Target, the flagellar protein FlhE from Halomonas: MYGRRRCRAWPLLLWLVSGMAQAAGSWVERAPSLHVGLVDREAISAPLESHGQSAAGRVIGDVRWRFQLPPGSTVAARLCHPGGCVPLSGQRGMTRALEGLAADVPLRFRFALKAGQAPLSVEGLQVIVNYR

Starting design, a 72-residue minibinder: QEEDYFSDAEEEEIFDFVEEMHQELENEEDPELRRLYEEFMRALPRAGENPEEFRRAYEELKRAARRKRRQQ

Co-folded model of the target and the binder:
């Protein structure tokens, strides 16, 4: 009778971590304050752009945004890229509506006065672009 | 439907902190502070999935920023 010894090759379950996993990241930018004075035209911010190479080849997961209005004011706001715009509600938020766009795409705020509003300044324009 | 894992207060704090760090890193070279900032920025998109990694990166960066200010 043959005694069969099973060598337990410890399976080195090399977790073949695919070393191809792309690291998530984010970039932050701000734009100068913006005067919204024309009833029939949007005011358009300076571009909000990534700096450096970290966003290259990545895609947007979500965008967090903030701006500040004078007390008691409201404004029609959009966040725009070369392919289009998404509406923004309130003075701060997060949107996934840009998911999948190139993470290094430049963004701009656009603001319009609502009917009957006096001109106003928008301050504290910021985005945080989260990418993967 | 846009779900968010930060409270309004947390998000305001993060925006304010990122503004402070952006200004500080523009004004002088500090490789250690920049490294910690970049670790924080990598952890931020995953804060919902891995809140402990995010909190650790955030607290470490805050401590480093406070140390630097004391040295100035």
């Amino acid at each position: 009778m043959y005694g069969r010894r099973r060598c337990r090759a410890w399976p080195l379950l090399l977790w073949l971590v695919s070393g191809m996993a792309q690291a998530a990241g984010s970039w932050v930018e701000r734009a100068p304050s913006l005067h919204v004075g024309l009833v029939d035209r949007e005011a358009i911010s300076a571009p909000l752009e990534s700096h450096g190479q970290s966003a290259a080849g990545r895609v947007i997961g979500d965008v967090r945004w903030r701006f500040q209005l004078p007390p008691g004011s409201t404004v029609a706001a959009r966040l725009c890229h070369p392919g289009g715009c998404v509406p923004l509600s309130g003075q701060r938020g997060m949107t996934r509506a840009l998911e999948g766009l190139a993470a290094d795409v430049p963004l701009r705020f656009r603001f319009a006065l609502k009917a009957g509003q006096a001109p106003l300044s928008v301050e504290g324009l910021q985005v945080i672009v989260n990418y993967r | 439907q846009e779900e968010d894992y930060f409270s309004d207060a947390e998000e305001e704090e993060i925006f304010d902190f990122v503004e402070e760090m952006h200004q500080e890193l523009e004004n002088e070279e500090d490789p250690e502070l920049r490294r910690l900032y970049e670790e924080f920025m990598r952890a931020l998109p995953r804060a919902g999935e891995n809140p402990e990694e995010f909190r650790r990166a955030y607290e470490e960066l805050k401590r480093a920023a406070r140390r630097k200010r004391r040295q100035q």

The site lay mostly on the target's strands. It combined a positively charged region (Arg30, Arg64, Arg66 and Arg92), nonpolar side chains such as Val28 and Ile128, and a stretch running from Ala24 to Trp27. The binder's first helix faced the arginines, while the end of its second helix and the following loop met that stretch. All structures and binding outcomes described here came from computer prediction, not from measurement.

The first mutant put methionine in place of the binder's Glu3, tyrosine in place of both Asp4 and Glu12, and glutamine in place of Met41. Glu3 had grazed the target's Met94 and Arg96, Asp4 had paired with Arg64, and Glu12 with Arg66 and Arg92. Met41 had hydrogen-bonded to Ser26 and lain against Ser26, Trp27 and Val28. Predicted binding was greatly reduced, and no reliable binding mode emerged. Lost salt bridges may have contributed, but the four replacements could not be separated.

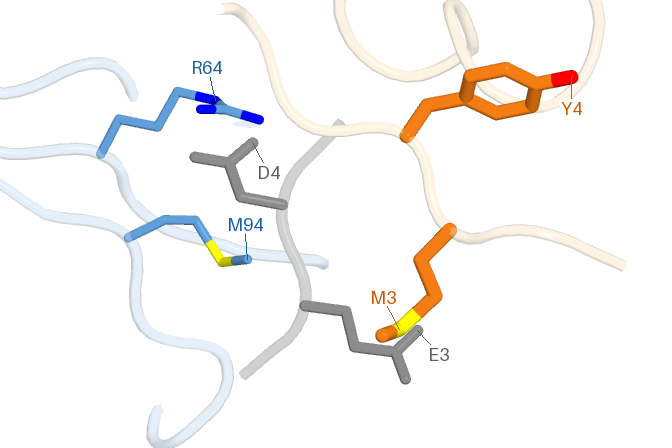
Tyrosine in place of Asp4 and methionine in place of Glu3, overlaid on the earlier pose near Arg64 and Met94, with old side chains gray, new ones orange and target residues blue. These views use one predicted model apiece and draw its polar contacts as dashes; a bond that most other predictions lack is treated as absent in the text.

Next came asparagine in place of Glu2 and lysine in place of Phe15. Glu2 had rested on the target's Thr95, and Phe15, in the first helix, on Arg64, Trp65, Arg66, Gln126 and Ile128. The pair was predicted to be severely damaging, leaving the binder's position uncertain. A positive lysine would be expected to sit badly among arginines.

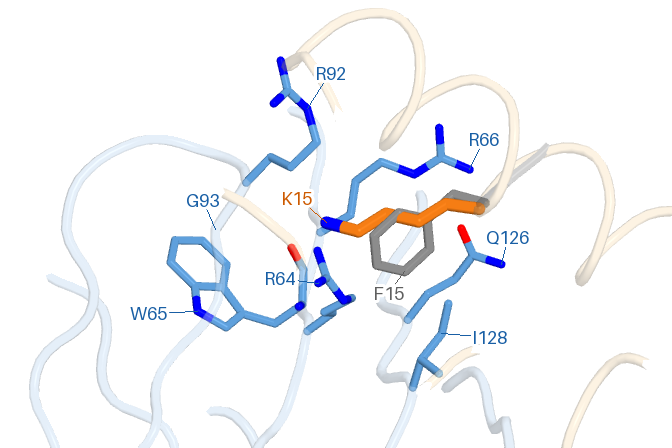
Lysine in place of Phe15, overlaid on the earlier pose beside Arg64, Trp65, Arg66 and Ile128.

Threonine in place of Phe15 altered the same contacts, with no other change. It was predicted to destabilize the complex greatly, and no dependable arrangement was found. A flat aromatic ring can lie against both arginine side chains and aliphatic groups, and small, polar threonine probably could not cover that surface.

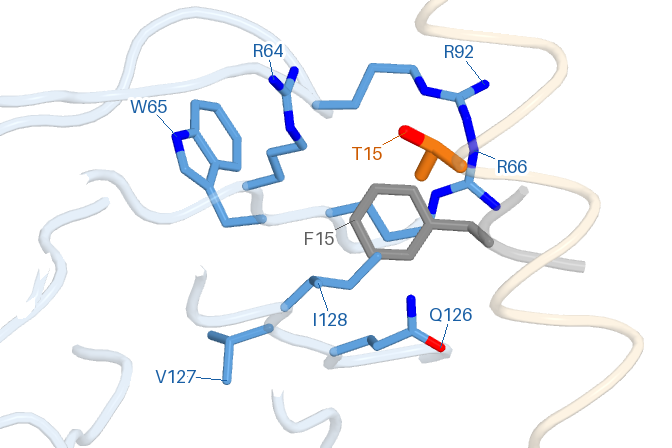
Threonine in place of Phe15, with the target's Arg64, Arg66, Gln126 and Ile128.

Another mutant had threonine in place of Leu44, a second-helix residue that only brushed the target's Ser26, Ile128 and Asn130. Predicted binding was sharply reduced, with no trustworthy placement of the binder. Such light contacts did not explain the loss. Leucine may have supported the binder's own fold, since threonine is less hydrophobic and less suited to helices.

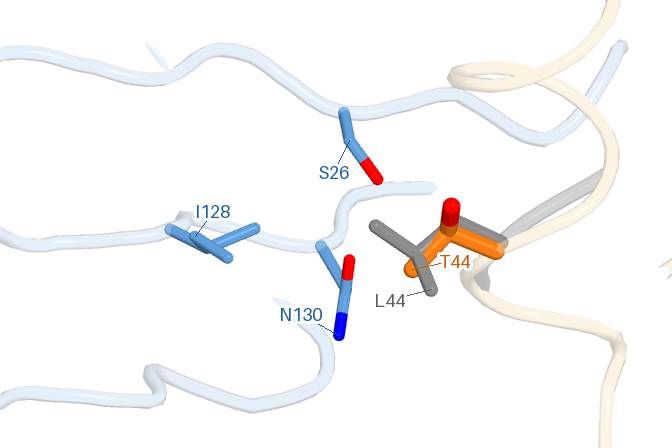
Threonine in place of Leu44, near the target's Ser26, Ile128 and Asn130.

Tryptophan in place of Glu3, at the fringe near Met94 and Arg96, was combined with glutamine in place of Phe15, whose ring had spanned the Arg64 to Ile128 patch. This was predicted to be very damaging. Trp3 leaned on Arg96, while Gln15 lay against Arg66 and hydrogen-bonded to Arg92 and the Trp65 backbone. The binder's Glu12 lost its salt bridge to Arg66. The new polar contacts apparently could not substitute for the ring's broad packing, though Trp3 may also have mattered.

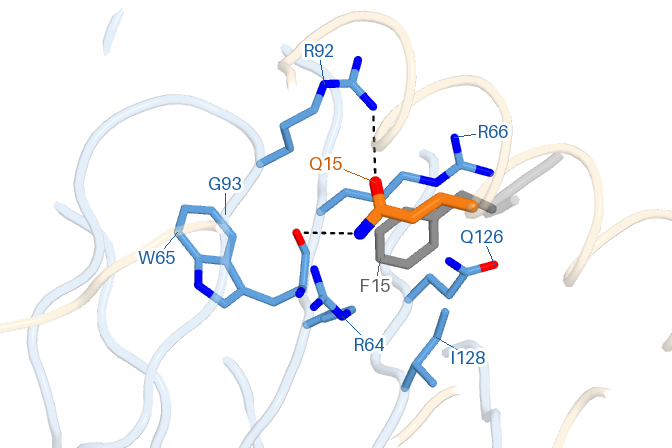
Glutamine in place of Phe15, among the target's Trp65, Arg66 and Arg92.

The following mutant carried leucine in place of Glu11, alanine in place of Glu12, isoleucine in place of Val18 and threonine in place of Leu44. The glutamates had formed salt bridges with Arg64, Arg66 and Arg92, Val18 had met the target's Val28, and Leu44 had skimmed the site. Together they were predicted to destabilize the complex severely, and no clear binding mode remained. Thr44 had done as much alone, so the cost of removing the acids stayed unknown.

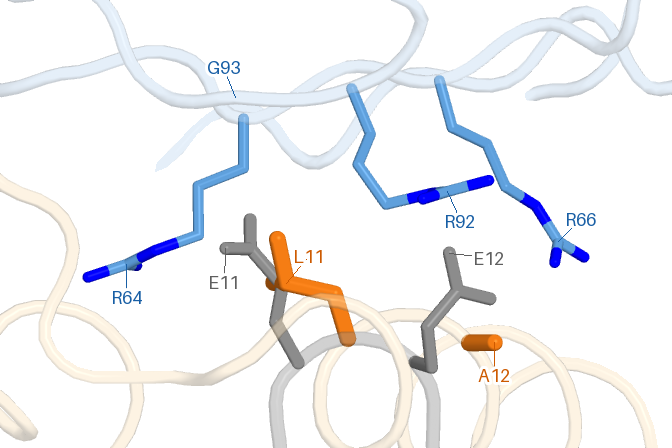
Leucine in place of Glu11 and alanine in place of Glu12, facing Arg64, Arg66 and Arg92.

Phenylalanine in place of His22 came with alanine in place of Leu44. His22 had made slight contact with the target's Val28, Glu29 and Arg30, as Leu44 had with Ser26, Ile128 and Asn130. Predicted binding was again much reduced, and the binder could not be placed reliably. Alanine favors helices, so if position 44 was responsible, the missing hydrophobic bulk was the likelier cause.

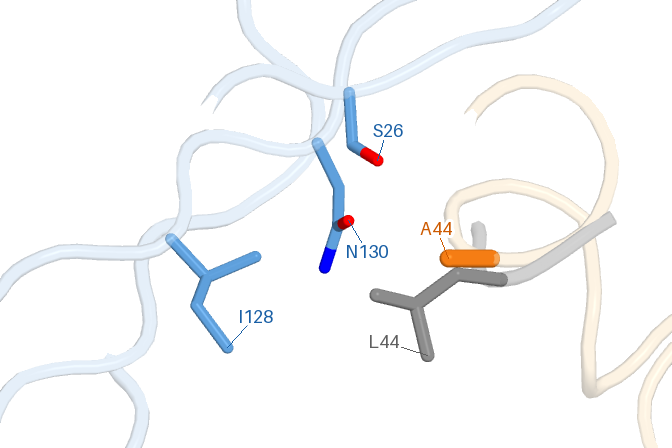
Alanine in place of Leu44, overlaid on the earlier pose near Ser26, Ile128 and Asn130.

Leucine in place of Glu3 changed only the loop residue that grazed Met94 and Arg96. It was predicted to be damaging, though less so than the preceding mutants. Leu3 kept the same faint contacts, which left the result unexplained, although losing a negative charge near Arg96 may have played a part.

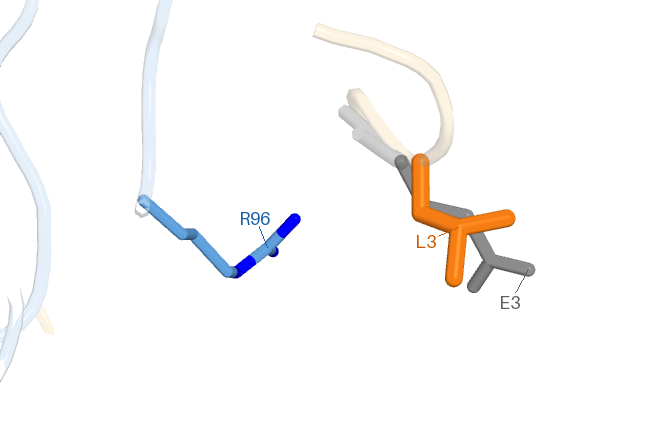
Leucine in place of Glu3, beside the target's Arg96.

Arginine in place of Glu11, the salt-bridge partner of Arg64, was paired with isoleucine in place of Arg42, which had lightly touched Ala24 and Gly25. The mutant was predicted to destabilize the complex strongly. The binder shifted, Arg11 lay against Arg64 and Asn130, and Ile42 had no lasting contact. The binder's Asp4 and Leu-free N-terminal neighbor Phe6 both lost Arg64. Reversing a charge beside that arginine plausibly disturbed the arrangement.

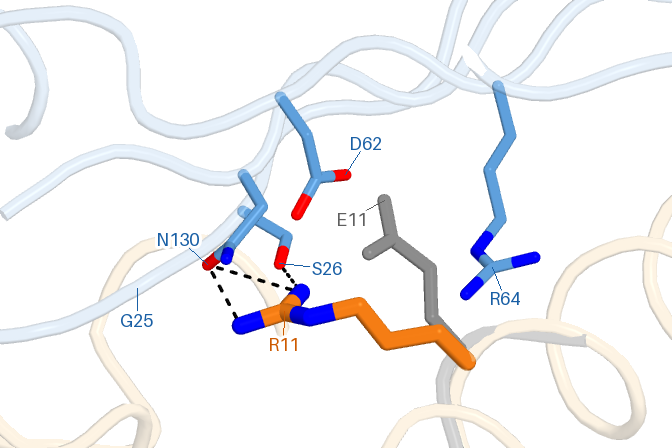
Arginine in place of Glu11, with the old binder overlaid on the new pose near Asp62, Arg64 and Asn130.

Glutamine in place of His22 changed the first-helix residue that had skirted Val28, Glu29 and Arg30. Predicted binding was improved, and this mutant took over from the starting design as the running best. Gln22 settled against Val28 and hydrogen-bonded to its backbone, although the binder's Glu2 lost contact with Thr95. The flexible amide probably reached a backbone group that the more rigid histidine had not engaged.

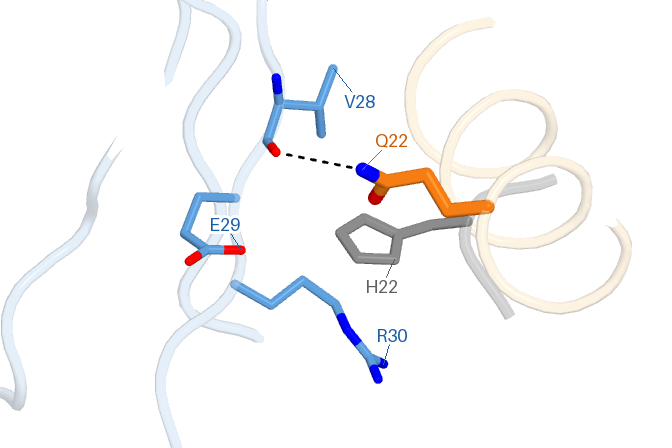
Glutamine in place of His22, with the target's Val28, Glu29 and Arg30.

On that background, alanine was put in place of Pro45, a loop residue resting on Ala24, Gly25 and Asn130. The replacement was predicted to be damaging. Ala45 kept those contacts, but the backbone-to-backbone hydrogen bond between the binder's Met41 and the target's Ser26 disappeared. Proline's rigidity may have held the neighboring backbone in position.

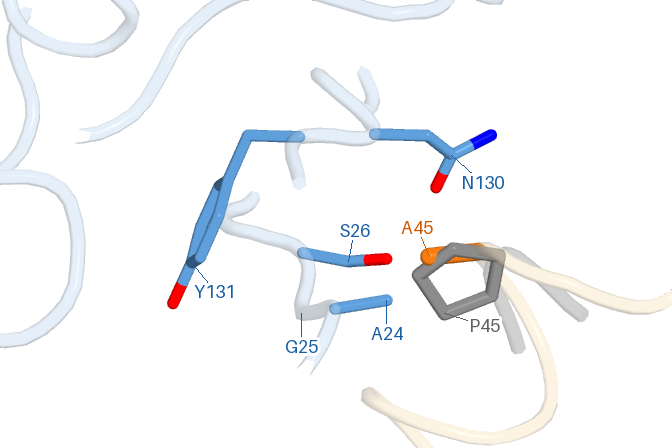
Alanine in place of Pro45, near the target's Ala24, Gly25, Ser26 and Asn130.

The next mutant had aspartate in place of Glu12, valine in place of Glu19, isoleucine in place of Met41 and serine in place of Arg42. Glu12 had paired with Arg66 and Arg92, and Glu19 with Arg30 and Arg66. Met41 had engaged Ser26 through Val28, with Arg42 glancing off Ala24 and Gly25. Predicted binding was greatly reduced. The binder shifted, and while Asp12 kept its salt bridges, Val19 could form none. Ile41 touched Gly25 and Ser26 without the hydrogen bonds, and Gln22 traded the backbone of Val28 for that of Ser26. Losses at positions 19 and 41 were both plausible causes.

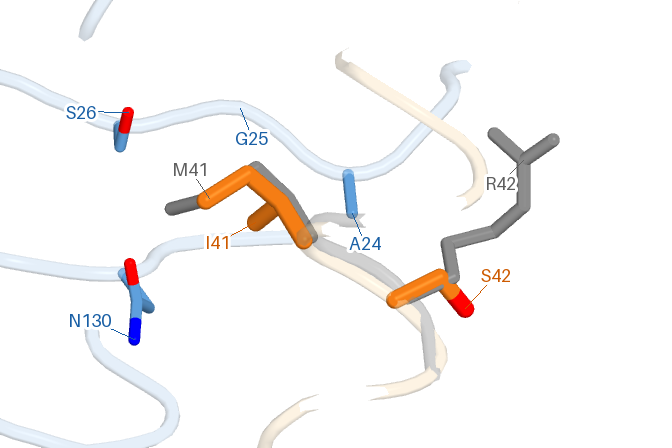
Isoleucine in place of Met41 and serine in place of Arg42, with the old binder overlaid on the new pose near Ala24, Gly25 and Ser26.

Leucine in place of Phe15 accompanied threonine in place of Met41. Phe15 had covered its usual patch, now including Arg92, and Met41 had held Ser26, Trp27 and Val28. The combination was predicted to be highly damaging and gave no convincing complex. Both side chains became smaller, and either could have left a gap.

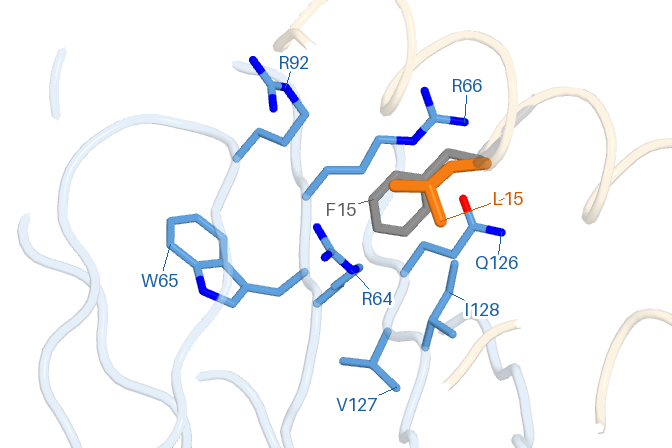
Leucine in place of Phe15, overlaid on the earlier pose by Arg64, Arg66, Arg92 and Ile128.

A further mutant put proline in place of Glu3, serine in place of Tyr5, lysine in place of Glu11 and glycine in place of Met41. In the running best, Glu3 had paired with Arg96, Tyr5 had brushed Asp62 and Arg64, Glu11 had bridged Arg64 and Arg92, and Met41 had lain along Ser26 to Val28. These replacements were predicted to destabilize the complex greatly, leaving its geometry unresolved. Charge repulsion from Lys11 and lost packing at Gly41 were reasonable suspects.

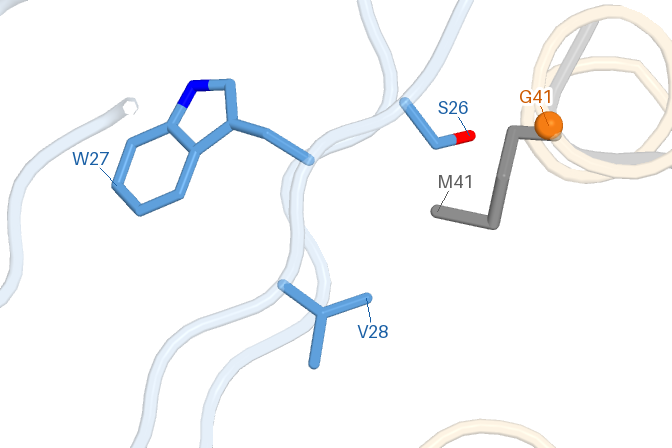
Glycine in place of Met41, overlaid on the earlier pose beside Ser26, Trp27 and Val28.

Leucine in place of Ile14, which had only just reached the target's Ile128, was combined with arginine in place of Glu60, a third-helix residue with no consistent target contact. The pair was predicted to be advantageous and became the running best. Leu14 now rested against Ile128, while Arg60 remained out of contact. Leucine branches farther from the backbone, which may have improved the fit, but an indirect effect of Arg60 could not be excluded.

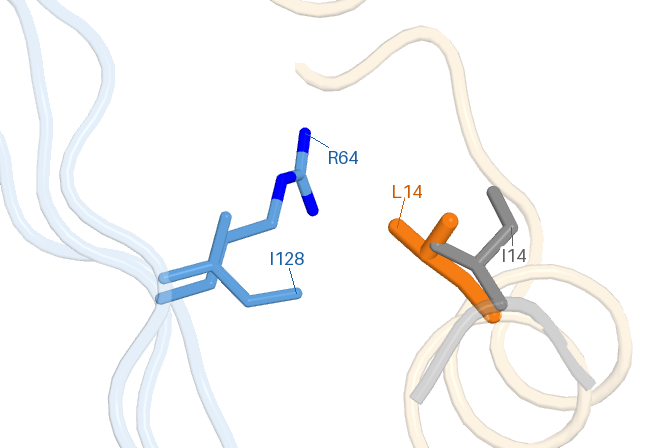
Leucine in place of Ile14, with the target's Arg64 and Ile128.

Then came leucine in place of Phe6, aspartate in place of both Glu11 and Glu19, and tyrosine in place of Phe54. Phe6 had leaned on Arg64, Glu11 had paired with Arg64 and Arg92, and Glu19 by then only with Arg66. Phe54 had made no regular target contact. The set was predicted to stabilize the complex, and all four were carried forward in the new running best.

Leu6 and Asp11 kept their predecessors' partners, and Tyr54 stayed off the interface. Asp19 bridged Arg30 and Arg66 and hydrogen-bonded to Gln126. The binder's Glu2 and Glu3 gained hydrogen bonds to Arg96, although Glu26 lost Arg30 and Met41 lost Val28. Shorter acids may have fitted the arginines more neatly, but no replacement could be credited alone.

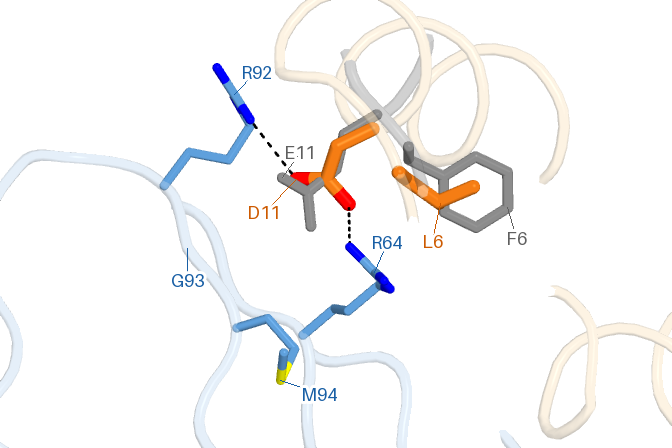
Aspartate in place of Glu11 and leucine in place of Phe6, near Arg64, Arg92 and Met94.

Phenylalanine in place of Tyr5 was tried with tyrosine in place of both Phe15 and Pro45, and alanine in place of Leu44. Tyr5 had by now hydrogen-bonded to Asp62 and Asn130, Phe15 had covered the central patch, Leu44 had skimmed Ile128 and its neighbors, and Pro45 had rested on Ala24, Gly25 and Asn130. Predicted binding was drastically reduced, with no credible arrangement. Phe5 lacked the hydrogen-bonding hydroxyl, and the other three positions had already appeared sensitive, so the effect of Tyr15 itself was unclear.

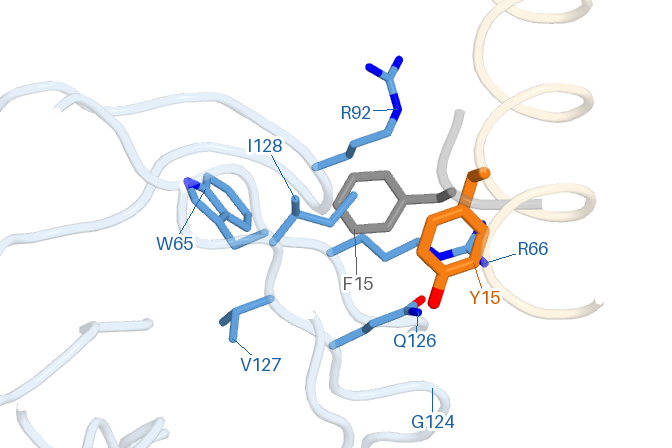
Tyrosine in place of Phe15, overlaid on the earlier pose near Trp65, Arg66, Gln126 and Ile128.

Phenylalanine in place of Leu14 was paired with isoleucine in place of Phe15. Both old residues had touched Ile128, and Phe15 had also reached Arg64, Trp65, Arg66, Arg92 and Gln126. This was predicted to be severely damaging, and the binder found no well-defined position. A ring one residue earlier, facing a different way on the helix, apparently could not stand in for Phe15.

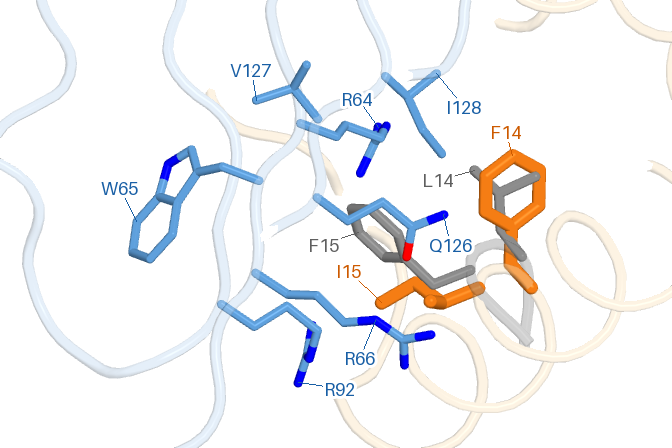
Isoleucine in place of Phe15 and phenylalanine in place of Leu14, overlaid on the earlier pose by Arg64, Arg66 and Ile128.

The best design overall therefore carried Leu6, Asp11, Leu14, Asp19, Gln22, Tyr54 and Arg60. Its predicted binding was greatly improved over the start, and its interface was modelled with confidence.

Final design: QEEDYLSDAEDEELFDFVDEMQQELENEEDPELRRLYEEFMRALPRAGENPEEYRRAYERLKRAARRKRRQQ

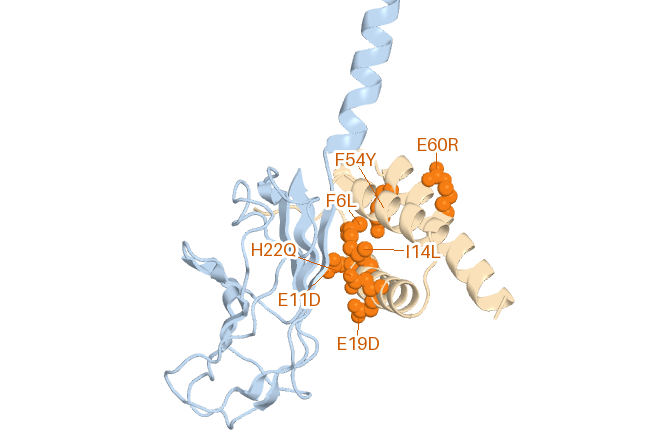
The whole final complex, with the target pale blue, the binder pale orange and side chains that differ from the start as orange spheres.

For this target, the predictions favor a helix presenting phenylalanine at binder position 15 to the patch around the target's Arg64, Trp65, Arg66, Gln126 and Ile128. Around it they favor acids at binder positions 4, 8, 11, 16 and 19, facing Arg30, Arg64, Arg66 and Arg92. Leu14 and Val18 supply nonpolar packing against the target's Ile128 and Val28, and Gln22 offers an amide beside Val28. At the edges, the favored design keeps Glu3 near Arg96, Tyr5 near Asp62 and Asn130, and Met41, Leu44 and Pro45 along the Ala24 to Trp27 stretch.

The predictions argue against shrinking Phe15 or Leu44, making either polar, or loosening the loop at Pro45. Positive charge at positions 11 and 15 and replacements of Met41 also look best avoided, although those were only ever tried alongside other changes.